Stepwise redesign of a nanobody against a viral PD-(D/E)XK endonuclease-like protein

The target was a viral PD-(D/E)XK endonuclease-like domain-containing protein with the sequence: MGLMSDPAIEAVERSLPYEYEADEVMADVAVRVAREVLKPIRELHQPGYGYKLPRTESSRPESFCKHCEVKWPCATAKLIYSAEELER

The starting nanobody, numbered sequentially rather than by an antibody scheme, was: DVQLVESGGGLVQPGGSLRLSCAASGRTSSIRVMGWFRQAPGKEREFVVAIGRQDWIKDAVSLEGRFTISRDNAKNTVYLQINSLRPEDTAVYYCASSTNVPGGDWSDEGYYDYWGQGTLVTVSS

In silico complex, binder last:
Amino acid sequence: MGLMSDPAIEAVERSLPYEYEADEVMADVAVRVAREVLKPIRELHQPGYGYKLPRTESSRPESFCKHCEVKWPCATAKLIYSAEELER
Amino acid sequence: DVQLVESGGGLVQPGGSLRLSCAASGRTSSIRVMGWFRQAPGKEREFVVAIGRQDWIKDAVSLEGRFTISRDNAKNTVYLQINSLRPEDTAVYYCASSTNVPGGDWSDEGYYDYWGQGTLVTVSS
Repeated sequence: MGLMSDPAIEAVERSLPYEYEADEVMADVAVRVAREVLKPIRELHQPGYGYKLPRTESSRPESFCKHCEVKWPCATAKLIYSAEELER
Repeated sequence: DVQLVESGGGLVQPGGSLRLSCAASGRTSSIRVMGWFRQAPGKEREFVVAIGRQDWIKDAVSLEGRFTISRDNAKNTVYLQINSLRPEDTAVYYCASSTNVPGGDWSDEGYYDYWGQGTLVTVSS
């Protein structure tokens, strides 16, 4: 759980008291709920591939957040995508 | 409650140029993306180019950069400059806008909730 930087797993870990040992079924349900909460937010903050105006001969396409219109990843994407997803 | 009106279509010779306009009215402050599509006779409508509020653009790679979009925010108008026109560019060109659709695919017709009636471009041979 720790090194993957999975926002849903990390949210479940933060919600548990110090030294609490969750039932495996309860932990699985909690992660599934966290993923469902994140899903519409992830759908809003999606990468696009395109150009920023003004366009020049040296312009190259790059990734940008289609909602925020900033270079990808946007600040929100950094909170709701895993590190692995943000790399590719 | 967004209205889009295209203009500037017509008959042109191969190698020529045209500039199409799309004037938006109504609740224009809610527009997040504006795009251009085209439909040639007997073909499916295809994506040409789109522009976001912060001047990011996405264009169709197959069109080889011959299509350039620009915007005049004071007039709520986007323009499509079409250069080096070819007979296969003959189509009805449609302007479309998306107001509040979450981060969808700008090249997908389903992303756009308002459409103009189209303007015909004919390239003679």

All structures and binding effects described here were computed, and none was measured.

The first step evaluated D55G in CDR2, and this binder was predicted to bind more weakly than the starting design. D55 had rested against target L53 and shared a backbone hydrogen bond with it. The variant could not be placed reliably, but glycine may have removed useful packing or loosened the loop.

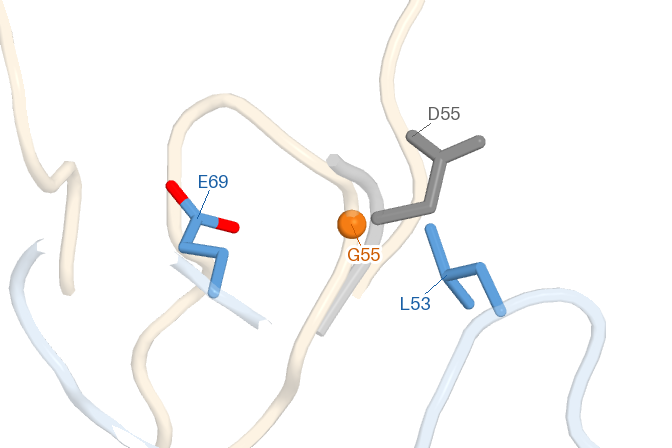
D55G near target L53 and E69, with the old side chain in gray, the new residue in orange and target residues in blue. In every panel, a dashed line is a polar contact in that particular model; some don't hold up in repeat predictions, and the text doesn't count them.

The G104D variant, altered in CDR3, seemed in the models to bind about as strongly as the running best, still the starting design. A backbone hydrogen bond to target K66 gave way to a glancing contact, and binder W106 also lost its contact with that lysine. New packing between binder V101 and target L44 may have compensated.

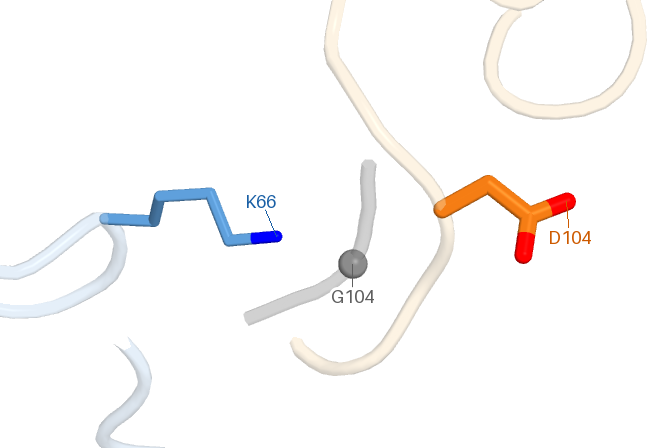
G104D beside target K66.

With the running best as the baseline, R53D in CDR2 lowered predicted affinity. The backbone of R53 had hydrogen-bonded to target E69, and the variant gave no dependable pose. Exchanging a positive charge for a negative one near this glutamate may have been repulsive.

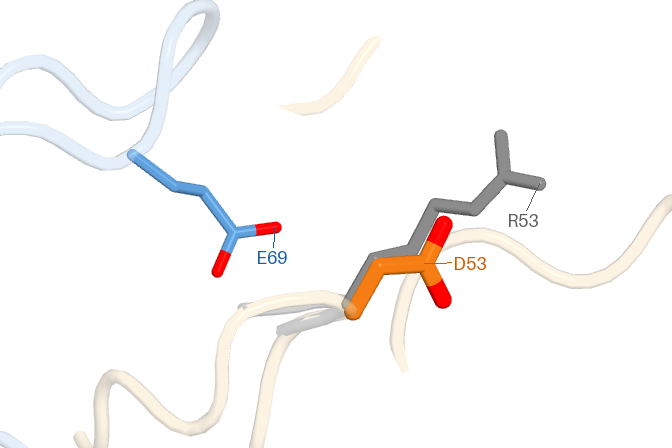
R53D beside target E69.

The computed consequence of G52Y was greatly weakened binding. G52, in CDR2, had only grazed target E69, and the tyrosine variant could not be positioned with confidence. The site probably offered too little room for an aromatic ring.

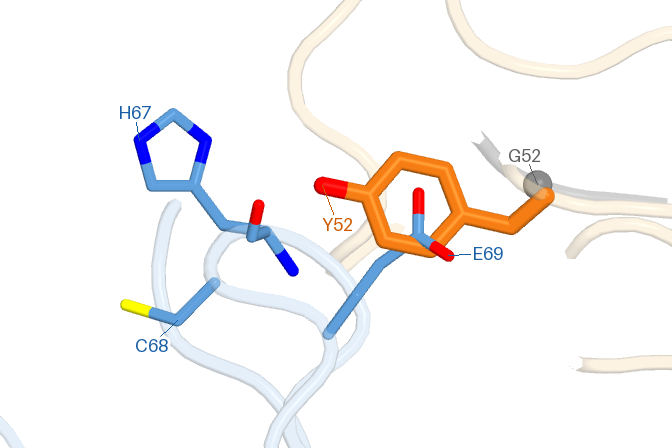
G52Y laid onto the earlier design's pose, with target H67, C68 and E69.

Taken together, I57V+G104A appeared to favor predicted binding, and this variant became the running best. In CDR2, valine kept isoleucine's backbone hydrogen bond with target Y51 and its packing against Y51 and L53. In CDR3, alanine kept the backbone bond to target K66, and binder G103 added another. Valine suits an extended backbone and alanine can stiffen a loop, but neither replacement was tested alone.

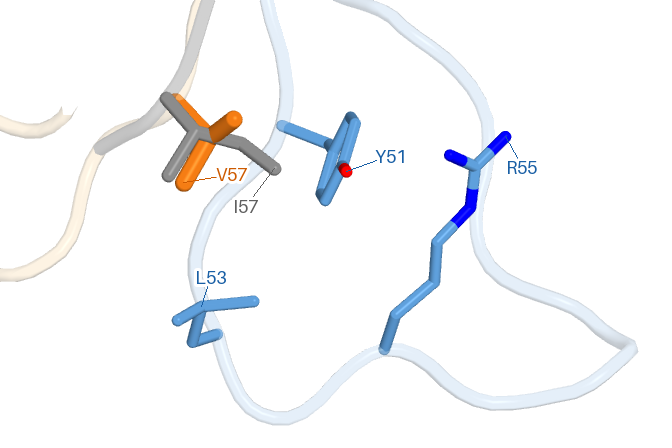
I57V among target Y51, L53 and R55.

Modelled binding by the Q54R variant resembled that of the running best, and the replacement was not kept. Like glutamine, arginine at this CDR2 position lay against target E69 and bonded to it through the backbone. It added hydrogen bonds to target K52 and the backbone of target C68, without evident benefit.

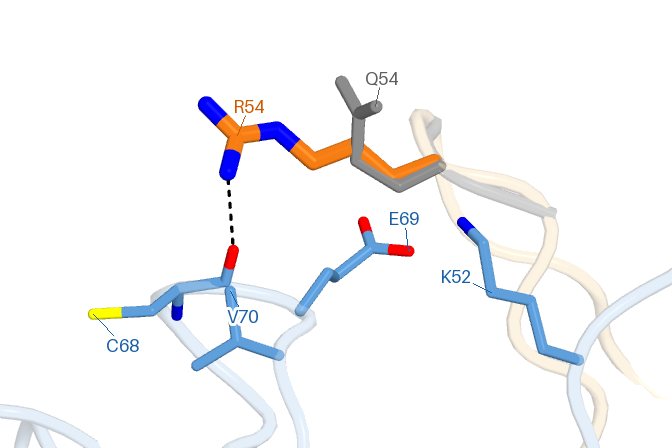
Q54R with target K52, C68, E69 and V70.

The next step evaluated K58V in CDR2. This binder was predicted to bind more strongly than the running best and replaced it. Lysine had only brushed target Y49, whereas valine settled against target F64. A compact nonpolar group on that ring apparently outweighed the loss of the salt bridge between binder D59 and target R55.

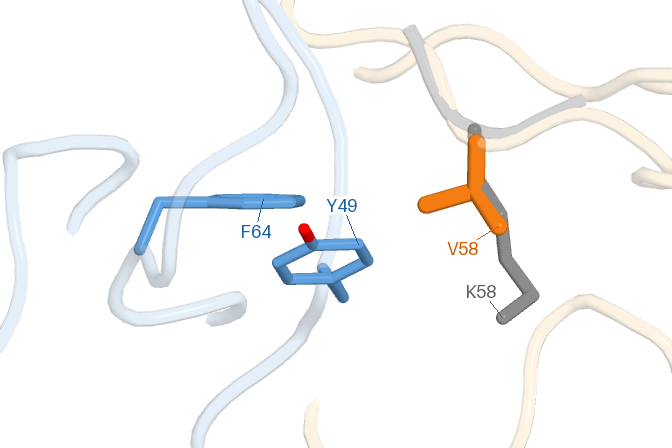
K58V with target Y49 and F64.

The W56E+G103N variant seemed, by computation, to bind far less strongly than the running best. W56 in CDR2 had nestled among target G50, Y51, K52, E62, F64, E69 and K71 and hydrogen-bonded to the E69 backbone, while G103 in CDR3 had bonded to target K66. No trustworthy pose emerged. Replacing a broad ring with an acid near two glutamates was a plausible cause, although G103N may have contributed.

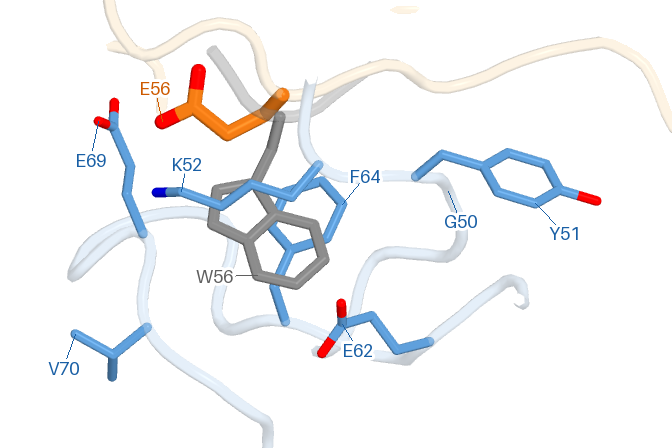
W56E amid target residues including Y51, K52, E62, F64 and E69.

Against a running best that now carried V58, Q54R kept predicted affinity at baseline and was again set aside. Arginine preserved the contacts with target E69 and reached the backbone of target C68. The cost of ordering a long side chain may have offset that hydrogen bond.

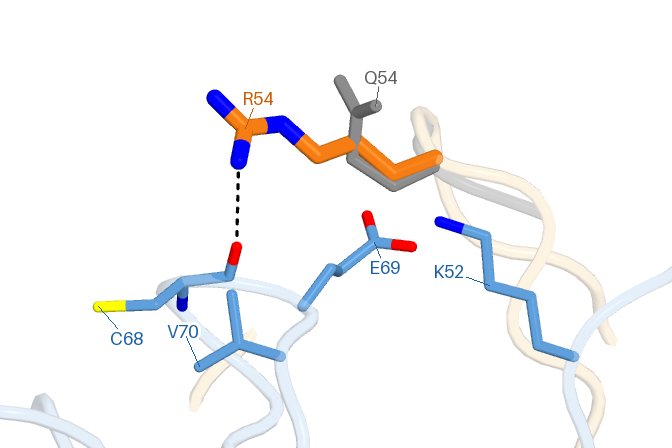
Q54R near target K52, C68, E69 and V70.

The predicted consequence of G52R was much weaker binding. Where glycine had scarcely met the target, arginine lay along target E69, formed a salt bridge with it and bonded to the backbone of target K66. However, binder R53, V101 and G103 lost their contacts with target E69, L44 and K66, respectively. As with tyrosine, bulk here seemed to disrupt the surrounding fit.

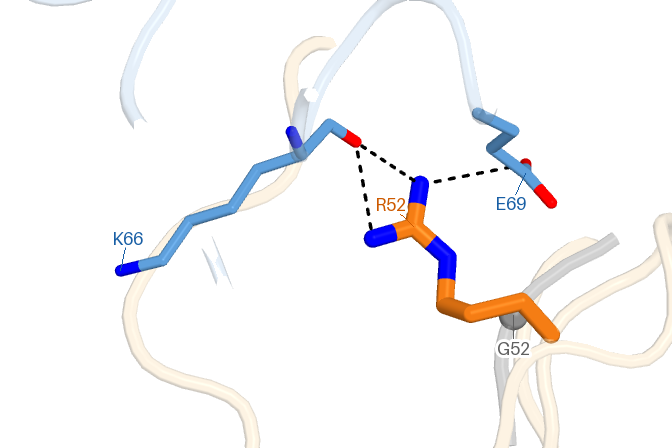
G52R with target K66 and E69.

Taken on its own, D105Q in CDR3 appeared neutral for predicted binding and was not retained. Both side chains made only marginal contact with target K66. Binder R32 gained hydrogen bonds to target H67 and binder G103 gained one to target E43, while binder P102 drew away from target K66 and H67. These shifts may have cancelled out.

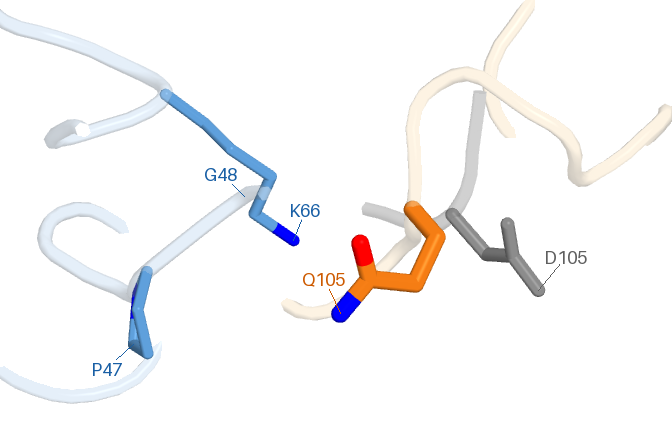
D105Q near target P47, G48 and K66.

Computed binding by the P102S variant surpassed that of the running best, and this CDR3 replacement was carried forward. Proline had leaned on target K66 and H67, whereas serine merely skimmed target L44, with which binder V101 lost contact. In exchange, binder G103 formed a backbone hydrogen bond with target E43, binder D105 a salt bridge with target K66, and binder W106 a contact with target E69. Removing proline's constraint probably let its neighbours seat better.

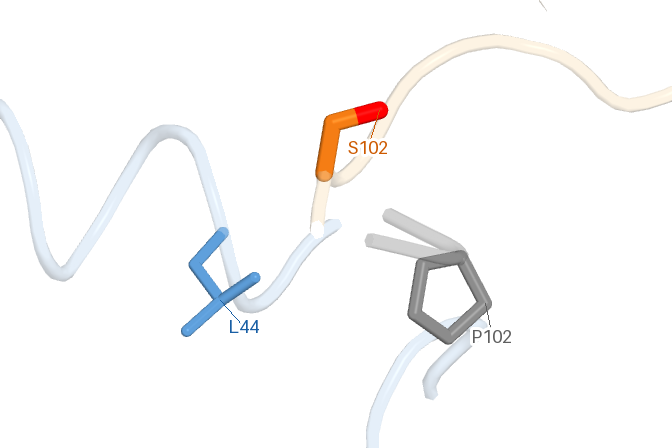
P102S near target L44, with the old binder laid onto the new pose.

Q54R was then evaluated in the S102 background and was predicted to bind about as strongly as the running best, which stayed in place. Arginine held the contacts with target E69 and added bonds to target K52 and C68. Again, extra hydrogen bonds did not translate into an advantage.

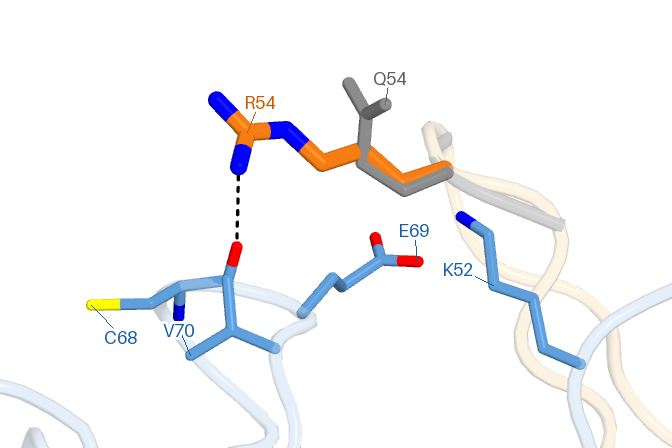
Q54R alongside target K52, C68, E69 and V70.

In the models, the V58W variant seemed to bind far less strongly than the running best. Tryptophan extended valine's contact with target F64 to Y49 and K66, but binder G103 lost its hydrogen bonds to target E43 and K66. The large CDR2 side chain may have crowded CDR3 out of position.

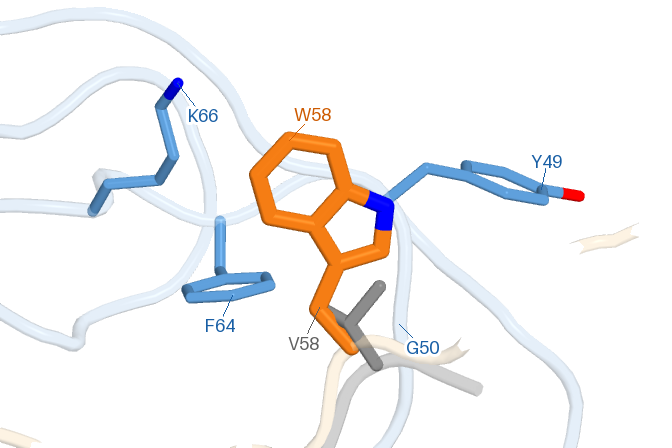
V58W with target Y49, G50, F64 and K66.

Relative to the running best, D105N left expected affinity at baseline and was not adopted. The salt bridge to target K66 became a hydrogen bond. Together with the earlier glutamine result, this suggested that binder position 105 did not require a charge.

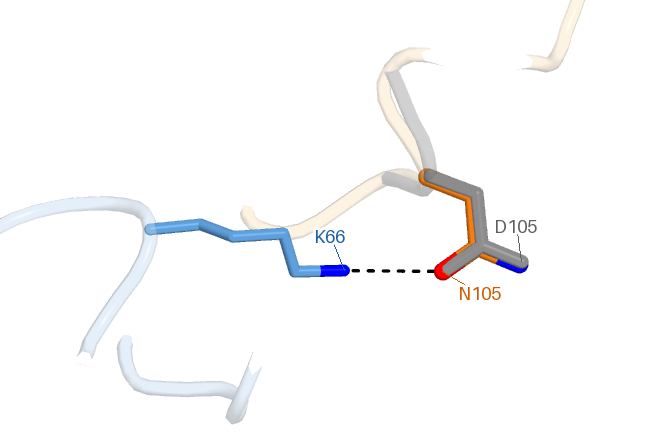
D105N beside target K66.

The modelled consequence of W56R+S102T was weakened binding. Arginine retained contact with target K52, F64 and E69 and formed a salt bridge with E62, but gave up tryptophan's packing against G50, Y51 and K71. Threonine, much like serine, sat at the fringe, near target E43 and L44. Loss of the ring was the likelier cause, though the replacements were not separated.

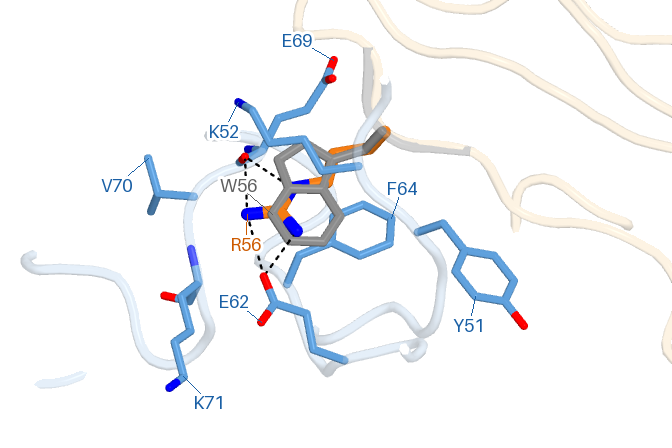
W56R amid target residues including Y51, K52, E62, F64, E69 and K71.

Taken on its own in the updated running best, G52Y appeared to disfavor predicted binding. Unlike glycine, tyrosine pressed against target F64, K66 and E69, and binder R32 gained a salt bridge to E69. Yet binder G103 and D105 lost their bonds to target K66, and binder W106 left target F64. The ring seemed to win its contacts at the expense of CDR3.

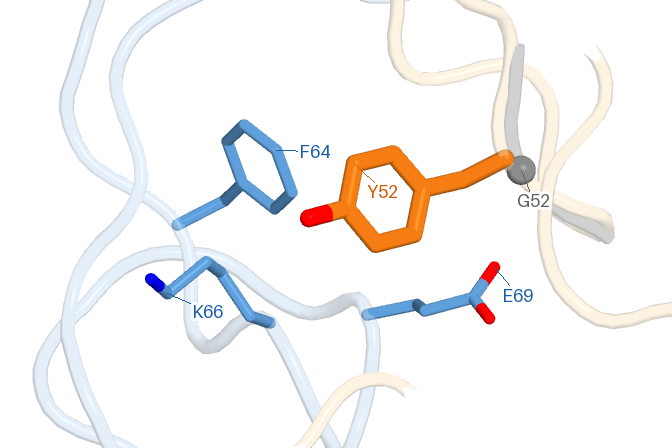
G52Y with target F64, K66 and E69.

Predicted binding by the Q54M+W106Y variant trailed that of the running best. Methionine reproduced glutamine's contacts with target E69. In CDR3, tyrosine still met target F64 and K66 but no longer reached E69. Binder A104 gained contact with target K66, while binder G103 and D105 lost their bonds to the target. The smaller ring may have unsettled CDR3, but a contribution from Q54M could not be excluded.

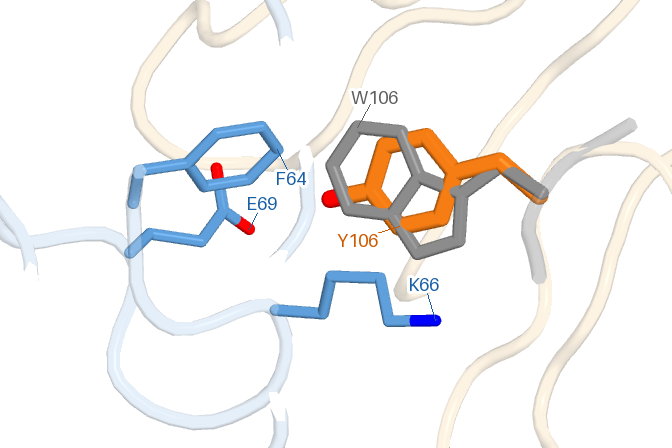
W106Y with target F64, K66 and E69.

The best design overall carried I57V+K58V+P102S+G104A and was predicted, with a confidently modelled interface, to bind far more strongly than the starting nanobody. Its sequence was: DVQLVESGGGLVQPGGSLRLSCAASGRTSSIRVMGWFRQAPGKEREFVVAIGRQDWVVDAVSLEGRFTISRDNAKNTVYLQINSLRPEDTAVYYCASSTNVSGADWSDEGYYDYWGQGTLVTVSS

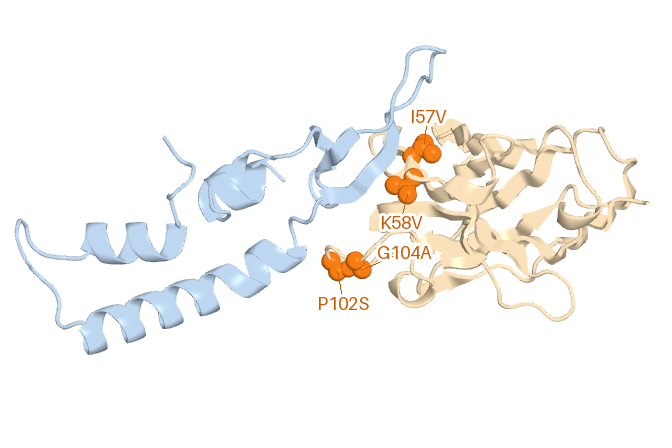
The final complex, with the target in pale blue, the binder in pale orange and the side chains that differ from the start as orange spheres.

Against this target, the predictions favored an interface carried by CDR2 positions 53 to 59 and CDR3 positions 103 to 106. Much of it relied on the binder's backbone, with positions 53 and 54 bonding to target E69, 55 to L53, 57 to Y51, 103 to E43, and both 103 and 104 to K66. The favored side chains were tryptophan at 56 against the target's strands, tryptophan at 106 against target F64, K66 and E69, and compact nonpolar valines at 57 and 58. Small residues at 102 to 104 appeared to let CDR3 approach closely. Binder D59 and D105 paired with target R55 and K66 in the final model, though neither salt bridge seemed essential. Position 105 tolerated neutral amides, and position 54 tolerated arginine.

The predictions disfavored bulky replacements for G52, tryptophan at 58, aspartate at 53, glycine at 55 and proline at 102. They also argued against replacing either interface tryptophan, although that evidence came only from paired replacements. Larger side chains that gained contacts of their own while breaking the CDR3 backbone bonds consistently fared worse.